A tyrosine with an arginine on either side, one adjacent and one two residues along, is the most distinctive feature of this site. The ring offers a binder an aromatic surface, and the arginines offer positive charge to any acid that can reach them. They belong to a pentapeptide repeat protein from Actinomycetes, and the binder is a nanobody.

Target sequence: MDSSEARKTLGWTQGLSRSRLTFDGLELTSLAIGHQASLDRCSFIGTDLRQAVLDGMFFRLCNFRGANLRGSSLRYTRFGGCDLRDVDLRDADLTGANLGALNTGRADVGRTDLTGALLSGAFLRDITVLAVRGWRPERAEN

Starting nanobody: DVQLQESGGGLVQAGGSLRLSCAASGSISSLDFVGWWRQAPGKEREFVARIFKDGVTNLADSVKGRFTISIDSAENTLALQMNRLKPEDTAVYYCFAGLDDYYWGQGTQVTVSS

Structure prediction before any mutation:
């Protein structure tokens, strides 16, 4: 799937559930989604999502390792059980975002992992981080 | 689970106004966002309006300046005020909410006659 097809699949008007799709390494800067997309077990490894508007989206068990989310809008976005290792979240708006654990019935699955994430300048008001791995808020400033 | 029930739909002439309400089984103020989608015959469901817990709102371009979304926390209801209605606003209107999942109401019919 190229970036043009990916933008259509994730497009504003489709507010649908998608699962097991791969968007790795794609250029999706400034992507804006129509608020009702729920993505389950999708992959965004190394994806360029700078300045994307993903407010209110539900990401369950998604892989964002090394994704670039700098300056994105993630207000009230859920990242249940997501791999967010080494993501760039600098200057992102995470107001009201929920990164808390997803109950999967498996002890080793369902915890969101932020190890190595860059958080400088991120907006973290009202964020939920229960049981999140690698949470280091002291390095984030607004 | 959040249960949502719409009311206030009906038949109205073009240029008229209608107010939809949505009641929730739990506290609306505890939801991350609430809003409205609509579905016209033969078309896919489309976004109309949403209000987040912190009061920020989004409206579809096709309804900006005509529709207003609001929450009455005391009455525990979501409202959609629809002014200057057009025949193309004819649709089933669904209340929706986001919390731990997306929740949908049953829908209420709005018919705008020309």
């Amino acid at each position: 799937m190229d970036s043009s097809e990916a933008r259509k699949t994730l497009g504003w008007t489709q507010g649908l559930s998608r699962s097991r799709l791969t968007f790795d390494g794609l250029e999706l800067t400034s992507l804006a989604i129509g608020h009702q997309a729920s993505l389950d077990r999708c992959s965004f490894i190394g994806t360029d999502l700078r300045q994307a508007v993903l407010d209110g989206m539900f990401f369950r068990l998604c892989n964002f390792r090394g994704a670039n989310l700098r300056g994105s809008s993630l207000r009230y976005t859920r990242f249940g059980g997501c791999d967010l290792r080494d993501v760039d979240l600098r200057d992102a708006d995470l107001t009201g975002a929920n990164l808390g654990a997803l109950n999967t019935g498996r002890a080793d699955v369902g915890r969101t992992d932020l190890t190595g994430a860059l958080l400088s300048g991120a907006f973290l008001r009202d964020i939920t981080v229960l049981a999140v791995r690698g949470w280091r808020p002291e390095r984030a400033e607004n | 689970d959040v249960q949502l029930q719409e009311s206030g739909g009906g038949l109205v002439q073009a240029g008229g106004s209608l107010r939809l309400s949505c009641a929730a089984s739990g506290s609306i103020s505890s939801l991350d966002f609430v809003g409205w989608w609509r579905q016209a015959p033969g078309k896919e469901r489309e976004f109309v309006a949403r209000i987040f817990k912190d009061g920020v709102t989004n409206l579809a371009d096709s309804v900006k300046g005509r529709f207003t979304i609001s929450i009455d926390s005391a009455e525990n209801t979501l409202a959609l005020q629809m002014n200057r209605l057009k025949p193309e606003d004819t649709a089933v209107y669904y209340c929706f909410a986001g919390l731990d999942d997306y929740y949908w109401g049953q829908g209420t019919q709005v018919t705008v006659s020309s």

Residues are numbered sequentially along each chain. The structures and the binding outcomes below are all computed, not measured, and may be mistaken; whether any of these designs really binds is unknown.

In the starting model, the nanobody's D32, F52, K53 and D54 gather around the target's Y76. D54 also forms a salt bridge with R75, and D32 forms one with R78. Further along, F33 rests on G56, while W37, F96 and Y102 cover Q36. Y102 also reaches A37 and F58, and D101 pairs with R60. Each trial below changes the working design, meaning the best one so far.

The first trial is R to Q at position 50, in CDR2. The arginine lies lightly against the target's H35, D55 and G56. The modeled complex suggests that this mutation, versus the working design, loosens binding to the target. No dependable placement emerges for Q50. Glutamine is polar but uncharged, so the likely loss is the positive charge near D55. R50 stays.

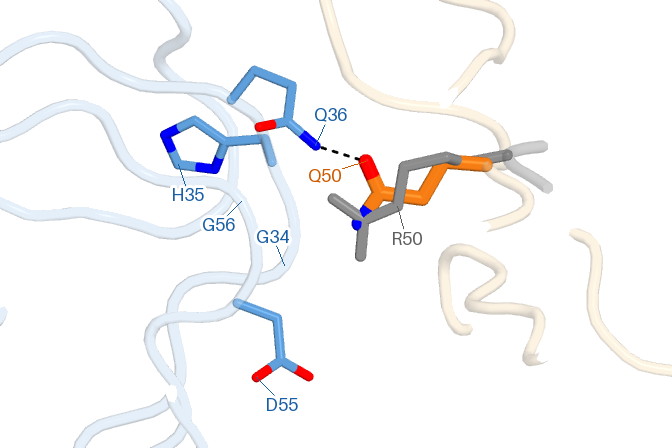
Position 50 with R to Q, old side chain gray, new one orange, and target residues G34, H35, Q36, D55 and G56 blue. In every panel, a dashed line is a polar contact in that particular model; the text goes by what most predictions agree on, which may be fewer bonds.

The next trial combines D to M at position 54, N to Y at position 58 and D to Y at position 100. D54 holds the salt bridge with R75 and lies against Y76; N58 has no steady partner; D100, in CDR3, grazes F58, R60 and R78. When the three are introduced into the working design, predicted binding is greatly weakened, and the model finds no reliable pose. Two acids facing arginines are gone, which probably matters, though the mutations cannot be judged separately. None is kept.

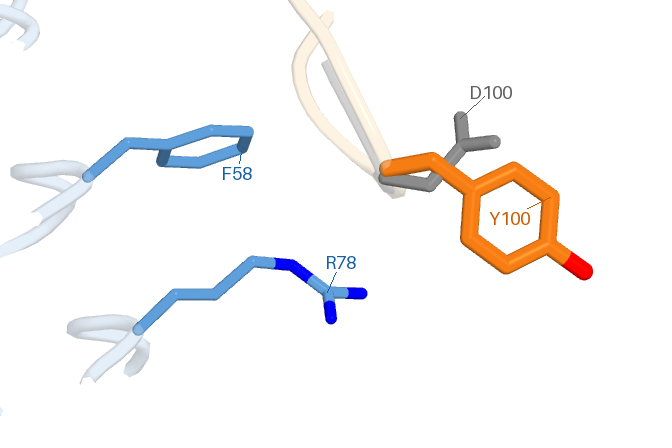
D to Y at position 100, laid onto the earlier design's pose, with target residues F58 and R78.

Now F to L at position 33 joins D to S at position 54. F33, in CDR1, rests on G56, and D54 again supplies the salt bridge with R75. The double variant is predicted to show far weaker binding than the working design, with no trustworthy pose. Serine cannot replace the acid's charge, a plausible cause, but the trial does not separate it from the change at 33. Both are dropped.

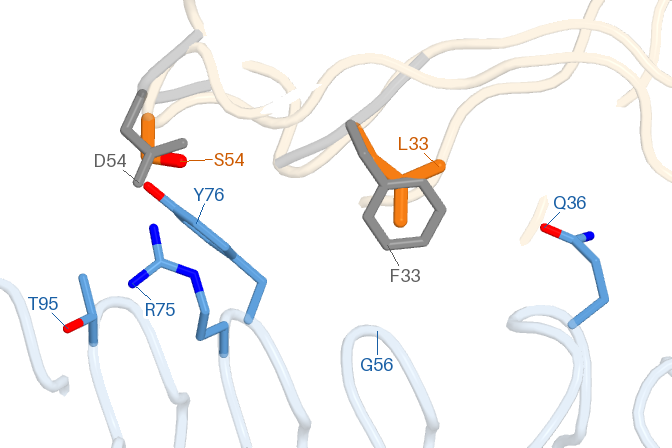
F to L at position 33 and D to S at position 54, laid onto the earlier design's pose, with target residues Q36, G56, R75, Y76 and T95.

Three mutations follow: D to N at position 32, F to L at position 52 and Y to L at position 102. D32 touches Y76 and pairs with R78; F52 lies on Y76; Y102 covers Q36, A37 and F58 and hydrogen-bonds to the backbone of A37 and G56. The modeled complex suggests that the trio, versus the working design, tightens binding to the target. N32 keeps Y76 but not the salt bridge, L52 makes only light contact, and L102 keeps F58. A backbone hydrogen bond from L99 to R78 disappears, while the framework residues W37, E44 and R45 all gain contact with the target's G15. That new framework contact may compensate for what is lost, but no single mutation can claim the gain. All three are carried forward.

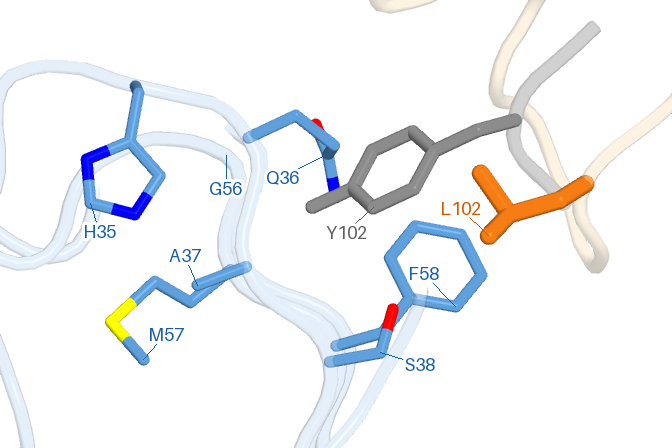
Y to L at position 102, with target residues H35, Q36, A37, S38, G56, M57 and F58.

In the new working design, R50 hydrogen-bonds to Q36 and to the backbone of D55, and the backbone of D100 hydrogen-bonds to R78. The trial pairs R to N at position 50 with D to R at position 100. When both are introduced, binding is predicted to be severely weakened, and no pose can be relied on. One mutation removes a positive charge near D55 and the other adds one near R78, so unfavorable charge is a reasonable suspect for the pair. The working design is unchanged.

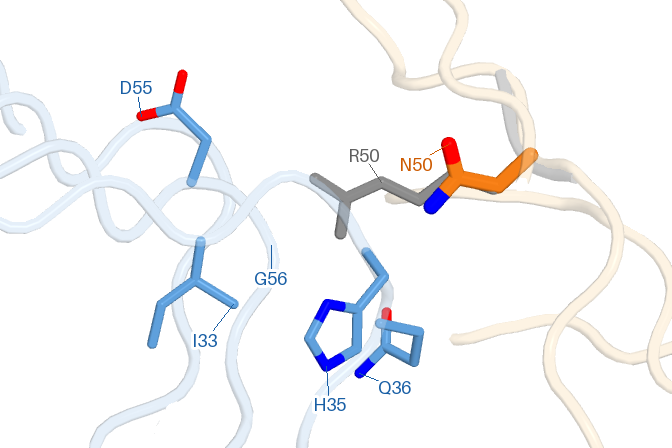
R to N at position 50, laid onto the earlier design's pose, with target residues I33, H35, Q36, D55 and G56.

F to L at position 33 returns, with L to N at position 52 and L to I at position 102. F33 now covers Q36, G56 and F58; L52 lies loosely by D55, G56 and Y76; L102 rests on F58. This variant is expected to show much weaker predicted binding than the working design, again without a dependable pose. Asparagine gives up the greasy character of L52, which may contribute, but the three effects remain tangled. None is kept.

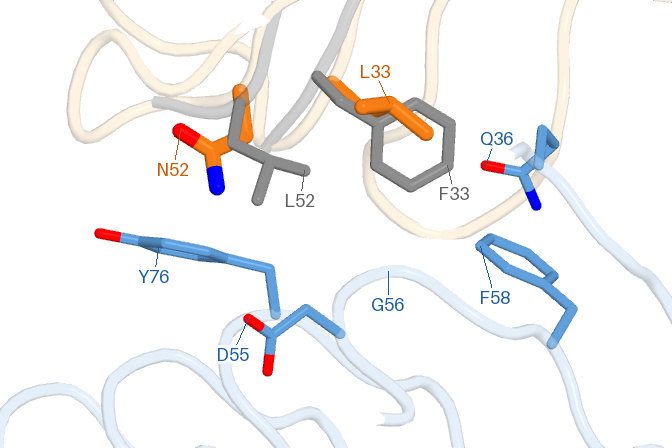
F to L at position 33 and L to N at position 52, laid onto the earlier design's pose, with target residues Q36, D55, G56, F58 and Y76.

A single mutation comes next: D to S at position 100, where the backbone bonds to R78. The modeled complex suggests that the change, versus the working design, loosens binding to the target. The backbone hydrogen bond survives, so its loss is not the explanation. What serine lacks is the negative charge, probably useful beside an arginine. D100 stays.

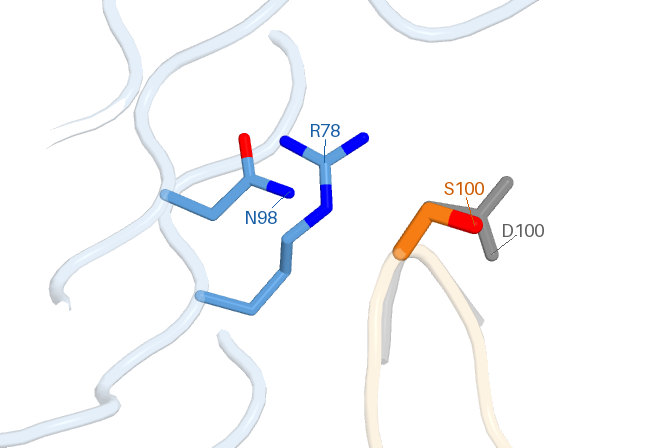
D to S at position 100, with target residues R78 and N98.

The following trial sets N to R at position 58 beside L to P at position 102. N58 now leans on G34, and L102 on F58. When the pair is introduced into the working design, predicted binding is strongly weakened. Both new residues keep their partners, and W37, F47 and E44 even gain contact with H35, G34 and Q14 respectively. R50, however, loses its hydrogen bond to the backbone of D55, which may account for part of the fall. The pair is discarded.

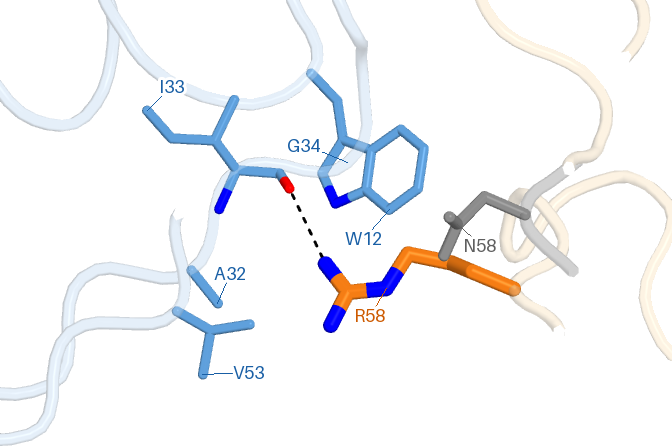
N to R at position 58, with target residues W12, A32, I33, G34 and V53.

Three aromatic or polar contacts change together: N to Y at position 32, F to L at position 33 and F to L at position 96. N32 touches Y76, F33 covers Q36, G56 and F58, and F96 covers Q36. The triple variant is predicted to show weaker binding than the working design. Y32 moves to N98, L33 to A37 and F58, and L96 to A37, while D100 now meets the target's L102 and N103. The hydrogen bonds from R50 to Q36 and from D100's backbone to R78 are both lost, a likely part of the cost. The old residues remain.

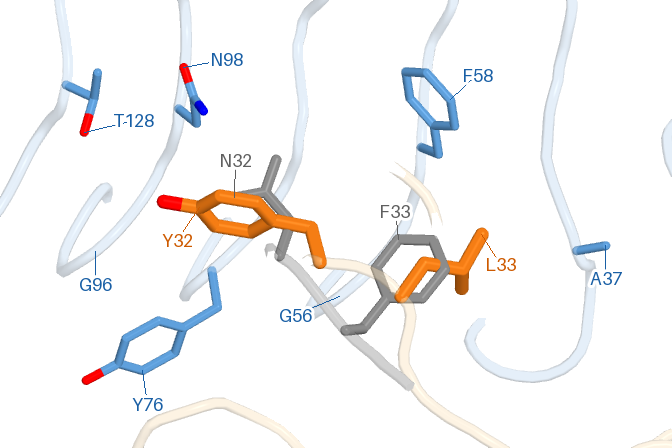
N to Y at position 32 and F to L at position 33, with the old binder laid onto the new pose and target residues A37, G56, F58, Y76, G96, N98 and T128.

Next, F to Y at position 96 accompanies G to P at position 98. F96 lies on Q36, and G98 brushes F58. The modeled complex suggests that the pair, versus the working design, greatly loosens binding to the target, with no settled pose. Proline is more rigid than glycine and may disturb the CDR3 loop, though tyrosine's added hydroxyl could also contribute. Neither is kept.

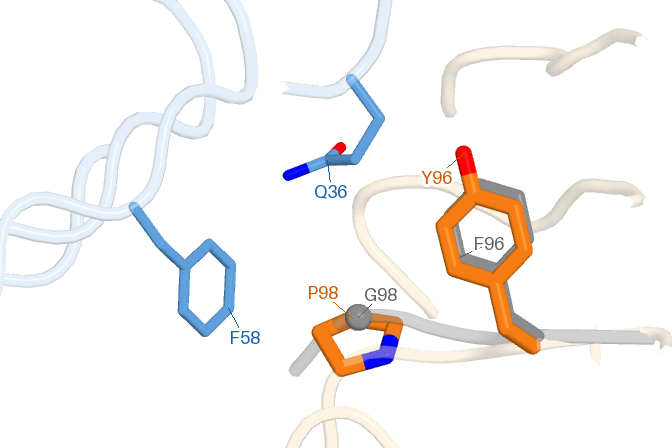
F to Y at position 96 and G to P at position 98, laid onto the earlier design's pose, with target residues Q36 and F58.

The same G to P at position 98 is then tried with N to F at position 32, where asparagine rests on Y76. When both are introduced, binding is predicted to be far weaker, and no convincing pose appears. The stiff proline is again a suspect, but not an isolated one. The working design stands.

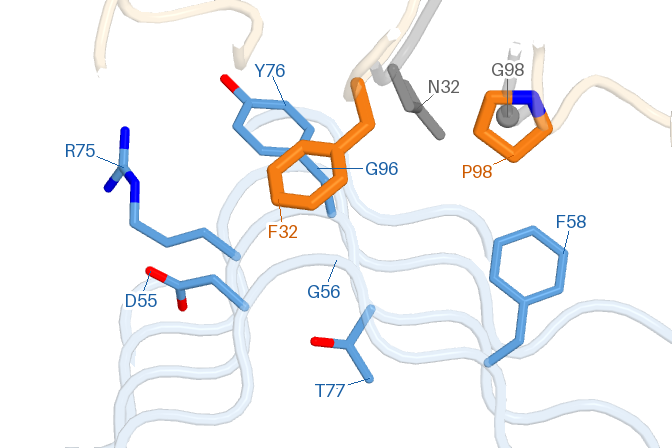
N to F at position 32 and G to P at position 98, laid onto the earlier design's pose, with target residues D55, G56, F58, R75, Y76, T77 and G96.

T to I at position 57, in CDR2, is joined by D to E at position 101, in CDR3. T57 has no steady target contact, and D101 touches F58 only lightly. The double variant is predicted to show stronger binding than the working design. I57 still has no steady contact; E101, one carbon longer, brushes the target's L102 as well as F58. So small a change does not explain the gain, nor show which mutation brings it. Both are carried forward.

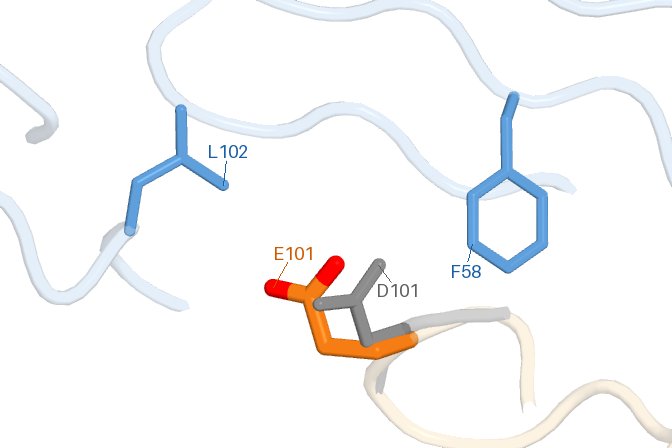
D to E at position 101, with target residues F58 and L102.

F to L at position 33 is now tried alone, with the phenylalanine covering Q36, G56 and F58. The modeled complex suggests that this mutation, versus the working design, tightens binding to the target. L33 keeps Q36 and G56 but gives up F58. Leucine's smaller size may suit this spot, though the contacts alone do not explain the gain. L33 joins the working design.

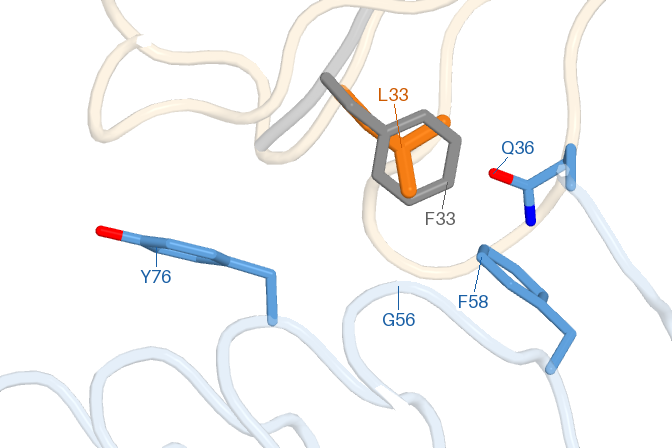
F to L at position 33, with target residues Q36, G56, F58 and Y76.

N to Y at position 58 comes with L to V at position 99. N58 leans on G34, and L99 lies lightly by F58, R78 and N98. When both are introduced into the working design, predicted binding is weakened. Yet Y58 keeps G34, V99 gains a backbone hydrogen bond to N98, and L52 settles on Y76. These contacts offer no explanation for the loss. Both mutations are dropped.

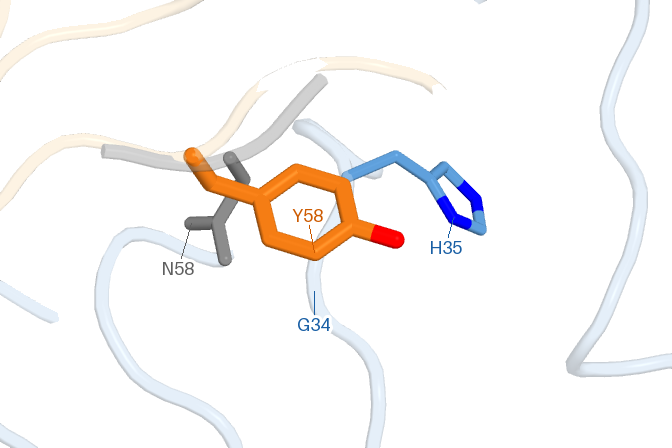
N to Y at position 58, with target residues G34 and H35.

Another trio is K to Q at position 53, F to K at position 96 and D to S at position 100. K53 rests on Y76, F96 on Q36, and D100's backbone bonds to R78. The variant is predicted to show far weaker binding than the working design, and its pose is unreliable. Every mutation alters charge, a plausible common cause, but their shares are unknown. None is kept.

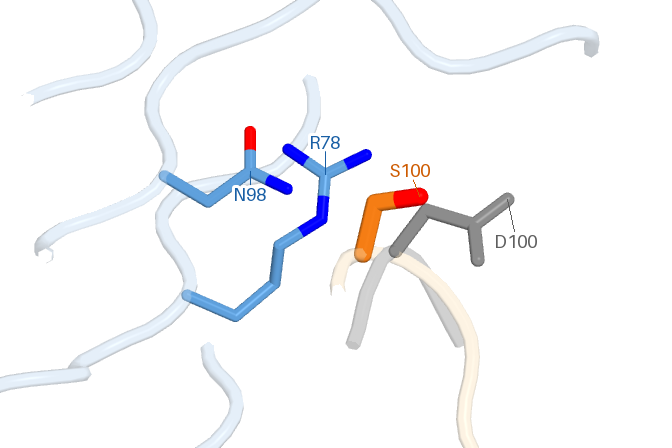
D to S at position 100, laid onto the earlier design's pose, with target residues R78 and N98.

Last comes K to W at position 53, alone, against the same Y76. The modeled complex suggests that the mutation, versus the working design, greatly loosens binding to the target, and W53 finds no dependable place. A positively charged lysine can interact favorably with an aromatic ring; tryptophan, like glutamine before it, lacks that charge. K53 stays.

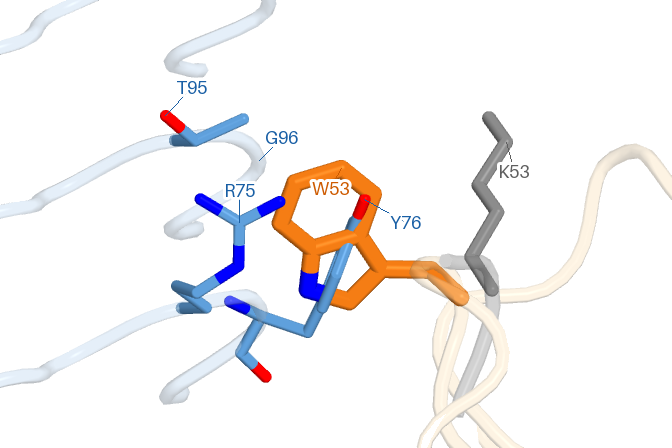
K to W at position 53, laid onto the earlier design's pose, with target residues R75, Y76, T95 and G96.

The best design therefore carries N32, L33, L52, I57, E101 and L102, and its predicted binding is far stronger than the starting nanobody's. In its final model, E101 forms a salt bridge with R60.

Final nanobody: DVQLQESGGGLVQAGGSLRLSCAASGSISSLNLVGWWRQAPGKEREFVARILKDGVINLADSVKGRFTISIDSAENTLALQMNRLKPEDTAVYYCFAGLDELYWGQGTQVTVSS

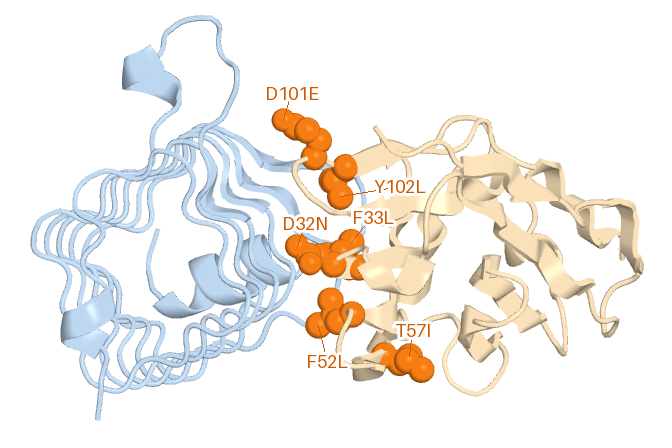
The whole final complex, target pale blue and binder pale orange, with the side chains that differ from the start as orange spheres.

What the predictions favor for this target is charge placed with care around modest nonpolar contacts. Position 50 wants arginine, for Q36 and D55: glutamine alone costs predicted binding, and asparagine fails in company. Position 53 wants lysine against Y76; tryptophan alone is very costly in the model. Position 100 wants aspartate near R78, since even serine, which keeps the backbone bond, is predicted to do worse. At 54, aspartate pairs with R75, and both replacements sit in failed combinations.

Leucine is favored at 33, on the evidence of its solo trial, although it appears earlier in three losing sets. Leucine at 52 and 102 and asparagine at 32 arrive together, so their separate merits are unknown, as are those of I57 and E101. Phenylalanine at 96, asparagine at 58 and glycine at 98 are best left alone: every set that changes them loses, though none isolates them. Above all, the predictions advise against removing the charges at 50, 53 and 100, and against assuming that a larger aromatic or an extra contact brings tighter predicted binding.